# Nanobody design against a helix-hairpin-helix protein

The target is a helix-hairpin-helix DNA-binding motif class 1 domain-containing protein from unclassified Nitrospirota.

Target sequence: MTLFCLMVFSWFLAAPAGAADQAVSAKTKTEKINLNQATAAEISALPGLGEKKAEAIVAYRTQNGPFASAEDLLKVKGIGEKLLEKIKPMITVEVKGADLPKTAK

Starting nanobody (VHH), numbered sequentially: QVQLQESGGGLVQSGGSLRLSCAASRNVLDFALMGWYRQAPGNQRELVASILGDGRLSYVDSVKGRFTISRDIAENTVYLQMNSLNPEDTAVYYCKGILIDGDSLLFYWGKGTQVTVSS

All structures and binding effects here are computed estimates that experiments would need to confirm.

Variant 1. From what the model says, changing S to N at position 104 and F to W at position 107, both in CDR3, likely diminishes binding. N104 rests more fully against target T30, and W107 adds a hydrogen bond to the backbone of target E31 and contact with target I33. However, the pose shifts and binder L106 loses target T30. Neither change can be blamed alone, and the starting sequence remains the working design.

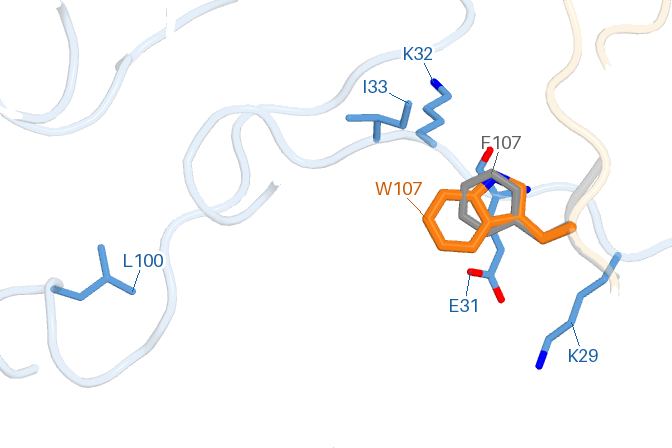
F to W at position 107 near target K29, E31, K32 and I33, with the old side chain gray, the new one orange and target residues blue. Throughout, dashed lines are the polar contacts of just the one model drawn; the text counts only contacts that most of the models share.

Variant 2. Checked in silico, D to S at position 103 in CDR3 looks like a wash. The pose shifts, but serine lies against target P89 as aspartate does, suggesting that this contact does not need a negative charge. The working design keeps D103.

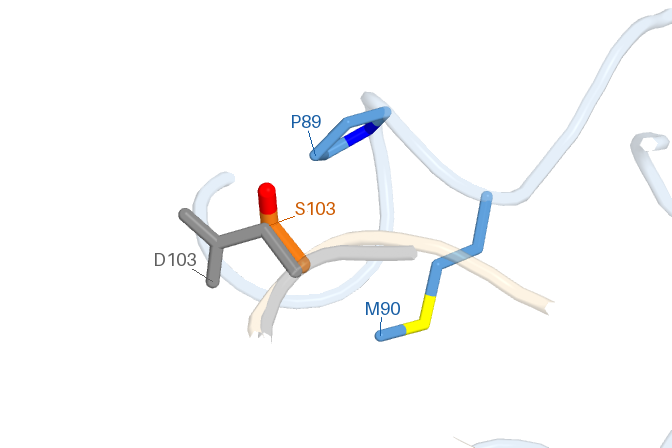
D to S at position 103 near target P89 and M90, with the old binder laid onto the new pose.

Variant 3. With D to N at position 54 in CDR2 and I to F at position 98 in CDR3, the modelled complex strengthens. Position 54 has no steady target contact either way. Whereas I98 only grazes target A45, F98 fits against target I33, E42 and A45. The pose shifts, bringing binder I100 to target M90 and binder L105 against target E31 and K32. The larger ring plausibly fills a gap, though this pairing does not isolate its effect. Both changes enter the working design.

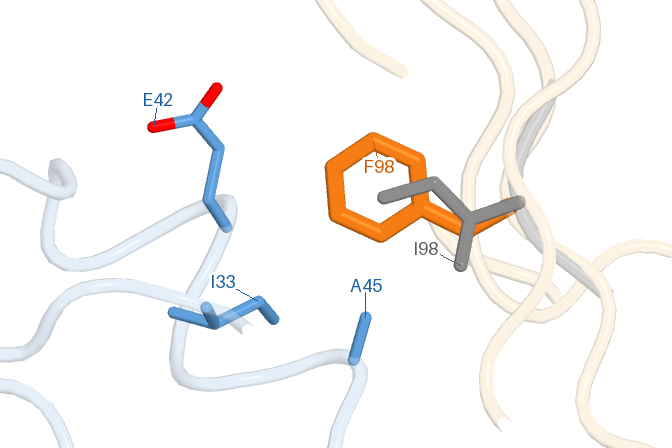
I to F at position 98 near target I33, E42 and A45, with the old binder laid onto the new pose.

Variant 4. In terms of predicted binding, F to N at position 98 is a large step backward from the working design. Asparagine holds none of the ring's contacts, and binder A32, L52 and I100 lose target A45, S44 and M90, respectively. A small polar side chain seems unable to fill this space or support the surrounding interface. F98 stays.

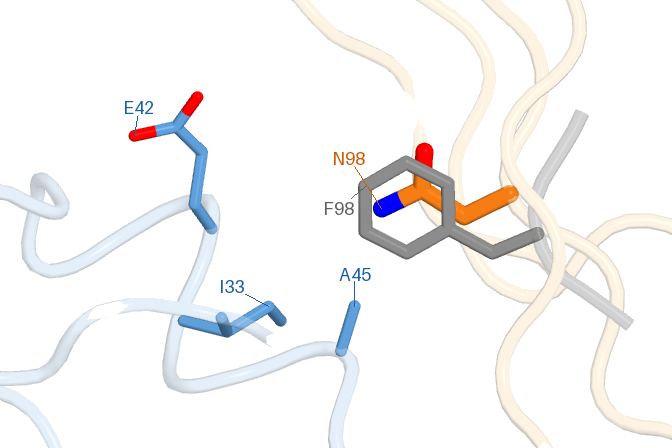
F to N at position 98 near target I33, E42 and A45.

Variant 5. With L to W at position 52 in CDR2 and L to Q at position 106 in CDR3, predicted binding is far weaker than in the working design. The leucines meet target S44 and A45, and target T28, respectively, but the variant cannot be placed reliably. Tryptophan may be too bulky, or glutamine too polar. The effects cannot be separated, and both changes are dropped.

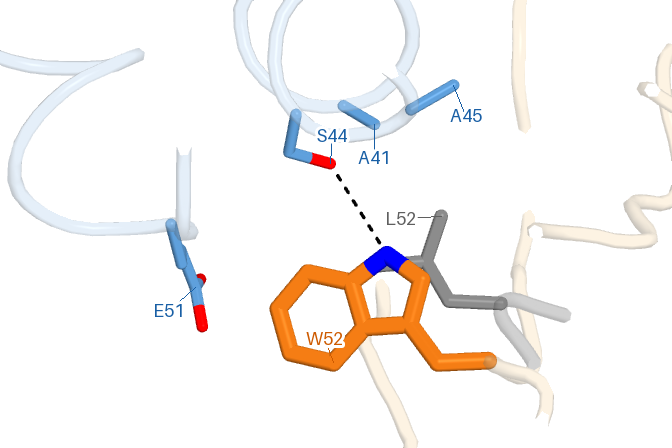
L to W at position 52 near target A41, S44, A45 and E51.

Variant 6. Binding-wise, the variant with L to V at position 33 in CDR1 is predicted to be severely impaired. Leucine rests on target A45, while valine yields no dependable arrangement of the complex. The shorter, beta-branched side chain may fail to reach the target helix. L33 stays.

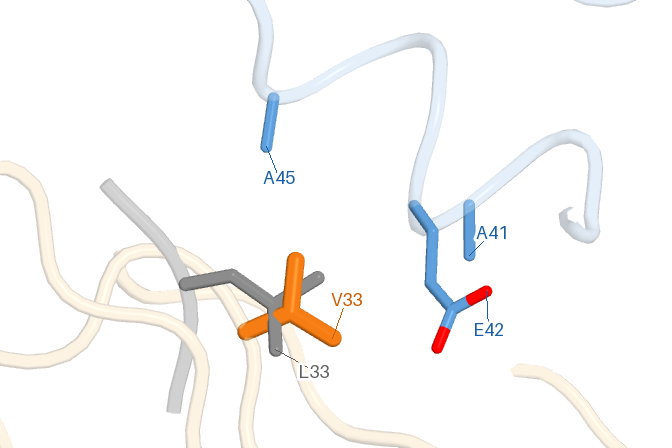
L to V at position 33 near target A41, E42 and A45.

Variant 7. According to the model, L to K at position 33 likely diminishes binding greatly. Again the binder's placement is uncertain, leaving no new contacts to interpret. Lysine has length, but its charge probably suits the methyl group of target A45 poorly. The change is dropped.

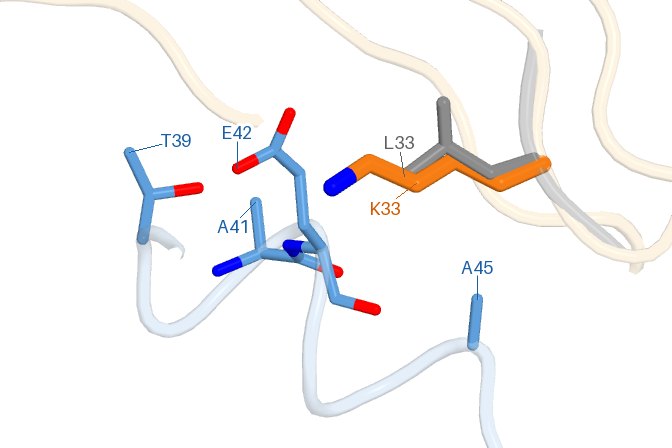
L to K at position 33 near target T39, A41, E42 and A45, with the variant laid onto the earlier design's pose.

Variant 8. Checked in silico, A to G at position 32 in CDR1 looks like a major downgrade. Alanine touches target A45, and the glycine variant has no trustworthy pose. Removing the methyl group may both cost that contact and loosen the loop. A32 stays.

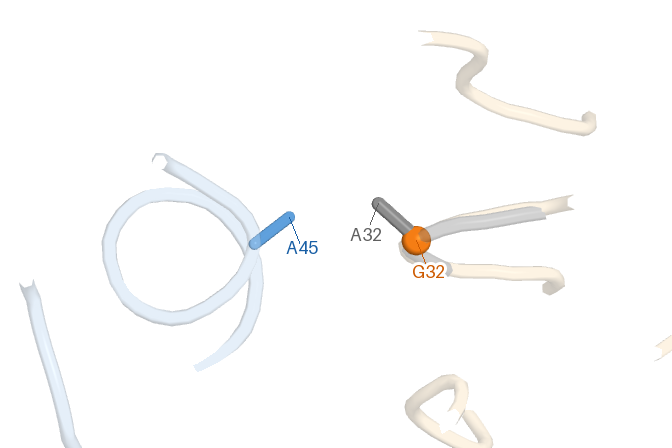
A to G at position 32 near target A45, with the variant laid onto the earlier design's pose.

Variant 9. Owing to the change of L to M at position 106 in CDR3, the predicted complex strengthens. Leucine sits against target T28, whereas the more flexible methionine only brushes target T28, K29 and E31. These light contacts do not explain the gain. M106 joins the working design.

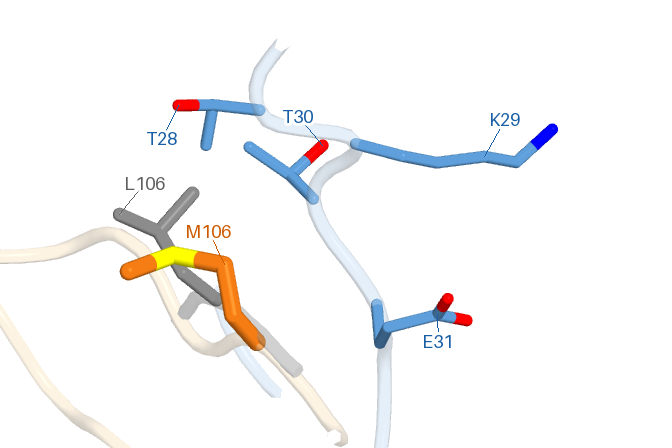
L to M at position 106 near target T28, K29, T30 and E31.

Variant 10. In terms of computed binding, L to H at position 52 in CDR2 is an improvement over the working design. Leucine lies against target S44 and A45. Histidine gives up the alanine contact but stays on target S44 and hydrogen-bonds to its backbone. A compact ring with polar nitrogens appears to suit this part of the helix, and H52 is carried forward.

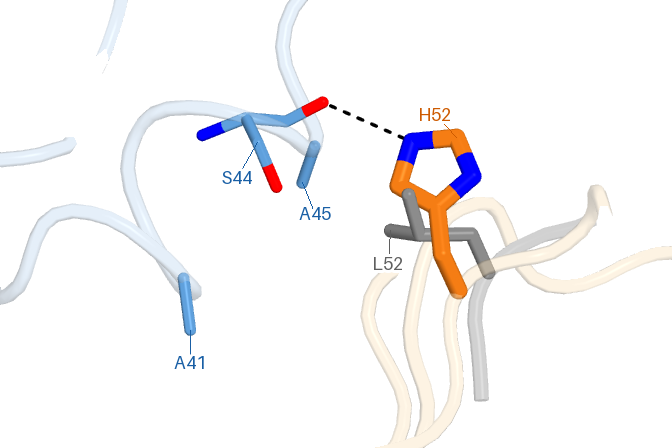
L to H at position 52 near target A41, S44 and A45.

Variant 11. With D to M at position 103, modelled binding is about as strong as in the working design. Methionine meets target P89 just as aspartate and serine do, so this spot appears indifferent to whether the side chain is acidic, polar or hydrophobic. D103 stays.

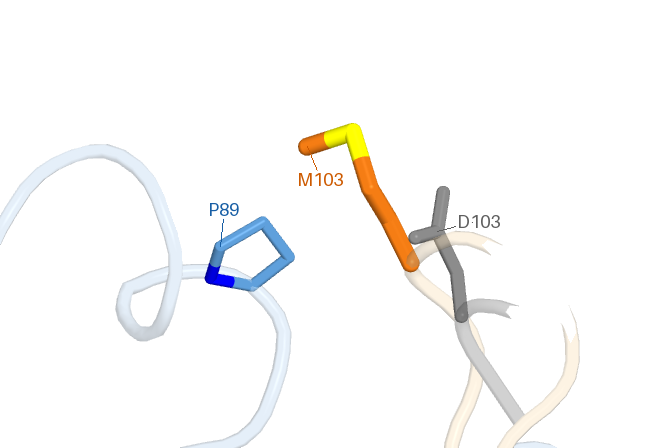
D to M at position 103 near target P89.

Variant 12. Binding-wise, the variant with L to Y at position 33 is predicted to be impaired. Tyrosine keeps target A45 and also reaches target A41 and E42, but binder A32 loses target A45 and binder H52 no longer nestles against target S44. The ring seems to gain its contacts at its neighbors' expense, and leucine is retained.

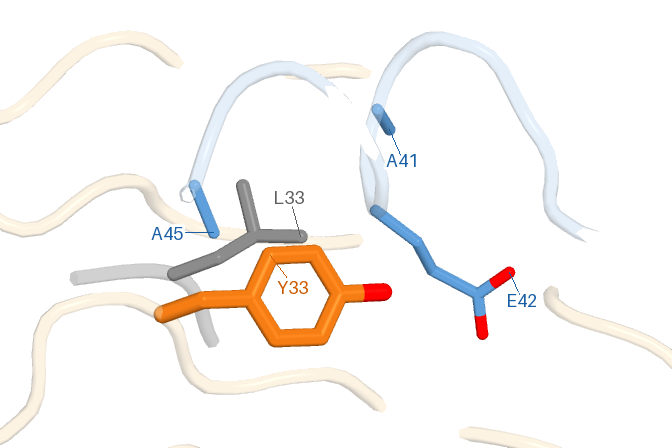
L to Y at position 33 near target A41, E42 and A45.

Variant 13. From what the model says, L to F at position 105 in CDR3 likely diminishes binding sharply. The backbone hydrogen bond with target E31 survives, as do contacts with target I33 and M90, but packing moves from target E31 and K32 to A45 and L46. Binder M106 gains target K29, while binder I100 loses target M90. The ring may crowd a space that leucine already fits. L105 stays.

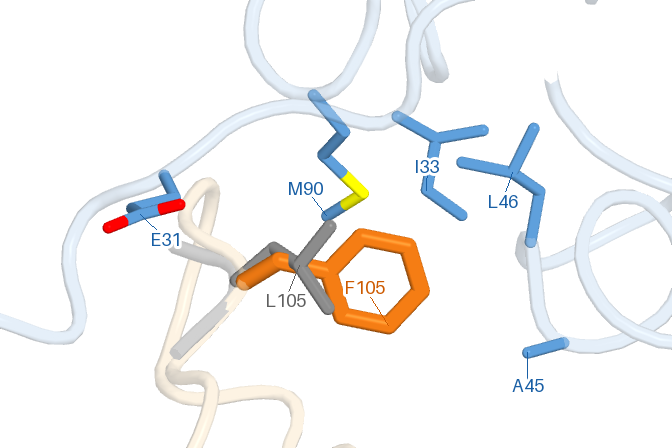
L to F at position 105 near target E31, I33, A45, L46 and M90, with the old binder laid onto the new pose.

Variant 14. Checked in silico, L to S at position 29 in CDR1 together with F to I at position 98 looks like a downgrade. Binder position 29 makes no lasting target contact with either side chain. I98 keeps target A45 but misses target I33 and E42. Binder I100 trades target M90 for P47, and binder L33 and L105 lose their packing against target A45 and E31, respectively. Neither change is kept.

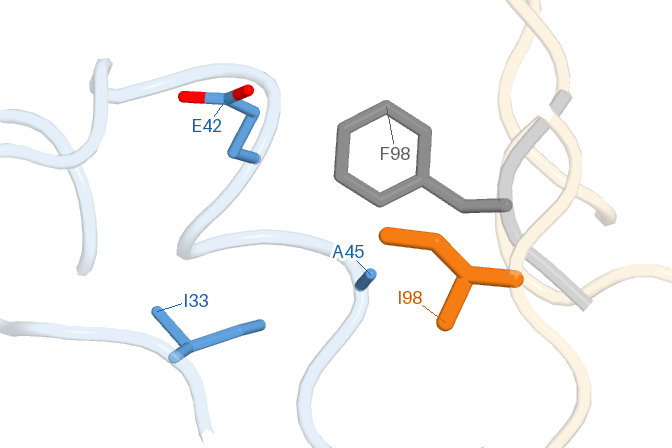
F to I at position 98 near target I33, E42 and A45.

Variant 15. Owing to F to I at position 98 alone, the modelled complex weakens greatly. The same contacts disappear as in variant 14, the pose shifts, and binder I100 and M106 pick up target P47 and T30, respectively. Since binder N54 is still present, this supports F98 as the source of the gain in variant 3. The contacts do not explain why the loss is milder alongside binder S29. F98 stays.

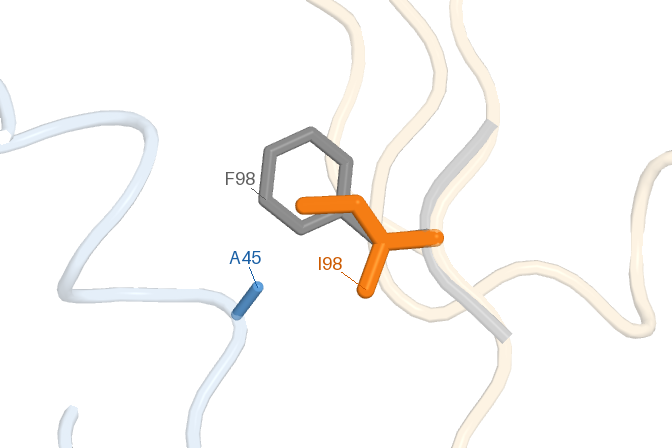
F to I at position 98 near target A45, with the old binder laid onto the new pose.

Variant 16. In terms of predicted binding, R to I at position 56 in CDR2 is neither a clear gain nor a clear loss. Arginine hydrogen-bonds to target S44 and lies along target E51, while isoleucine only skims the latter. Those polar contacts may add little once the cost of displacing water is paid. R56 stays.

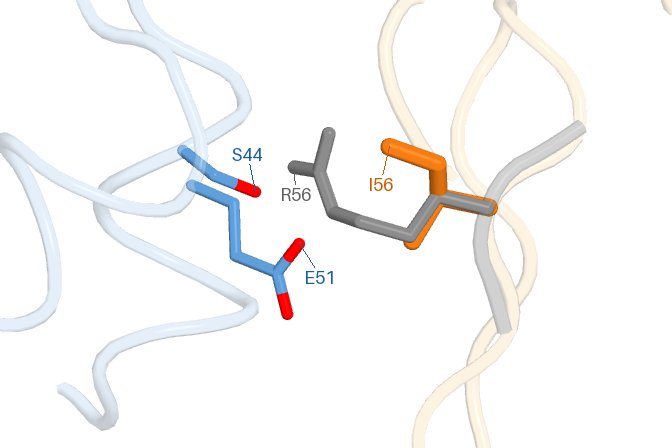
R to I at position 56 near target S44 and E51.

Variant 17. With H to M at position 52, computed binding is weaker than in the working design. Methionine leans on target A45 instead of S44, the hydrogen bond to the target backbone disappears, and binder A32 loses target A45. As with leucine, a nonpolar side chain seems a poorer match here, so H52 stays.

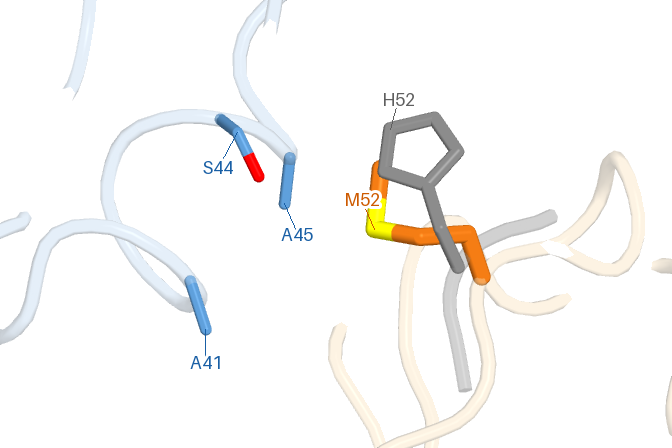
H to M at position 52 near target A41, S44 and A45.

Variant 18. Binding-wise, the variant with A to L at position 32 is predicted to be heavily impaired. Leucine still touches target A45, but binder H52, D103 and L105 lose their packing against target S44, P89 and E31, respectively. The added bulk probably props the surfaces apart. A32 stays.

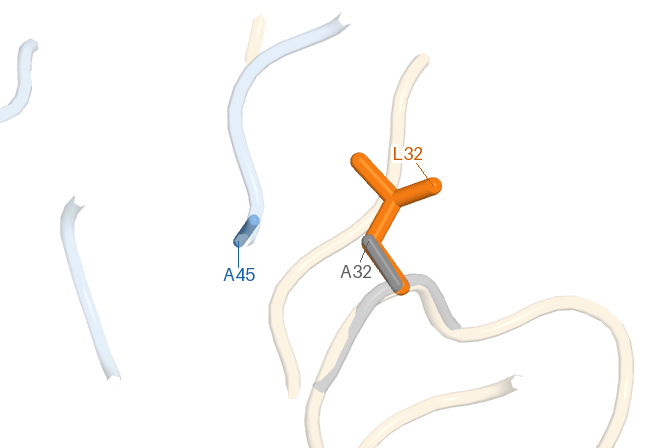
A to L at position 32 near target A45, with the old binder laid onto the new pose.

The best design overall is variant 10, which carries H52, N54, F98 and M106. It is predicted to bind far better than the starting nanobody, and its interface is modelled with confidence.

Final sequence: QVQLQESGGGLVQSGGSLRLSCAASRNVLDFALMGWYRQAPGNQRELVASIHGNGRLSYVDSVKGRFTISRDIAENTVYLQMNSLNPEDTAVYYCKGFLIDGDSLMFYWGKGTQVTVSS

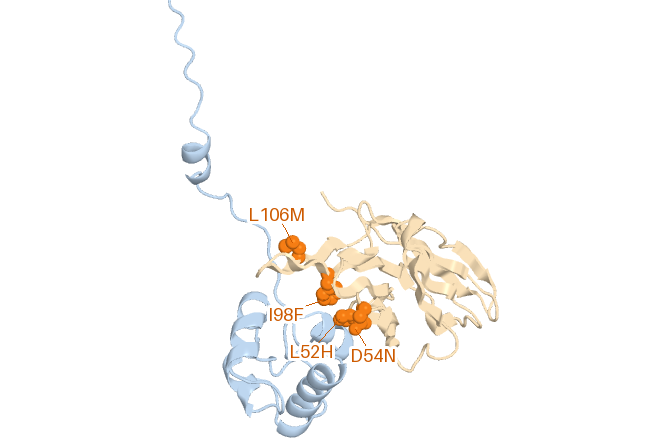
The whole final complex, with the target pale blue, the binder pale orange and side chains that differ from the start as orange spheres.

The predictions favor a closely fitted hydrophobic surface around target A45 and I33. On the binder, that means an aromatic phenylalanine at 98, a small alanine at 32 and medium-sized leucines at 33 and 105, the last also pairing its backbone with target E31. They also favor histidine at 52, which hydrogen-bonds to the backbone of target S44, and methionine at 106, for reasons the contacts leave unclear. Binder Y37, L47, I100 and F107 contribute further contacts, but none is tested alone, while positions 56 and 103 tolerate the replacements tried.

The changes to avoid, on these predictions, are smaller side chains at binder position 98, glycine at 32, valine or lysine at 33, and extra bulk at 32, 33 or 105. A larger side chain that reaches new target residues can still fare worse when its neighbors lose their fit.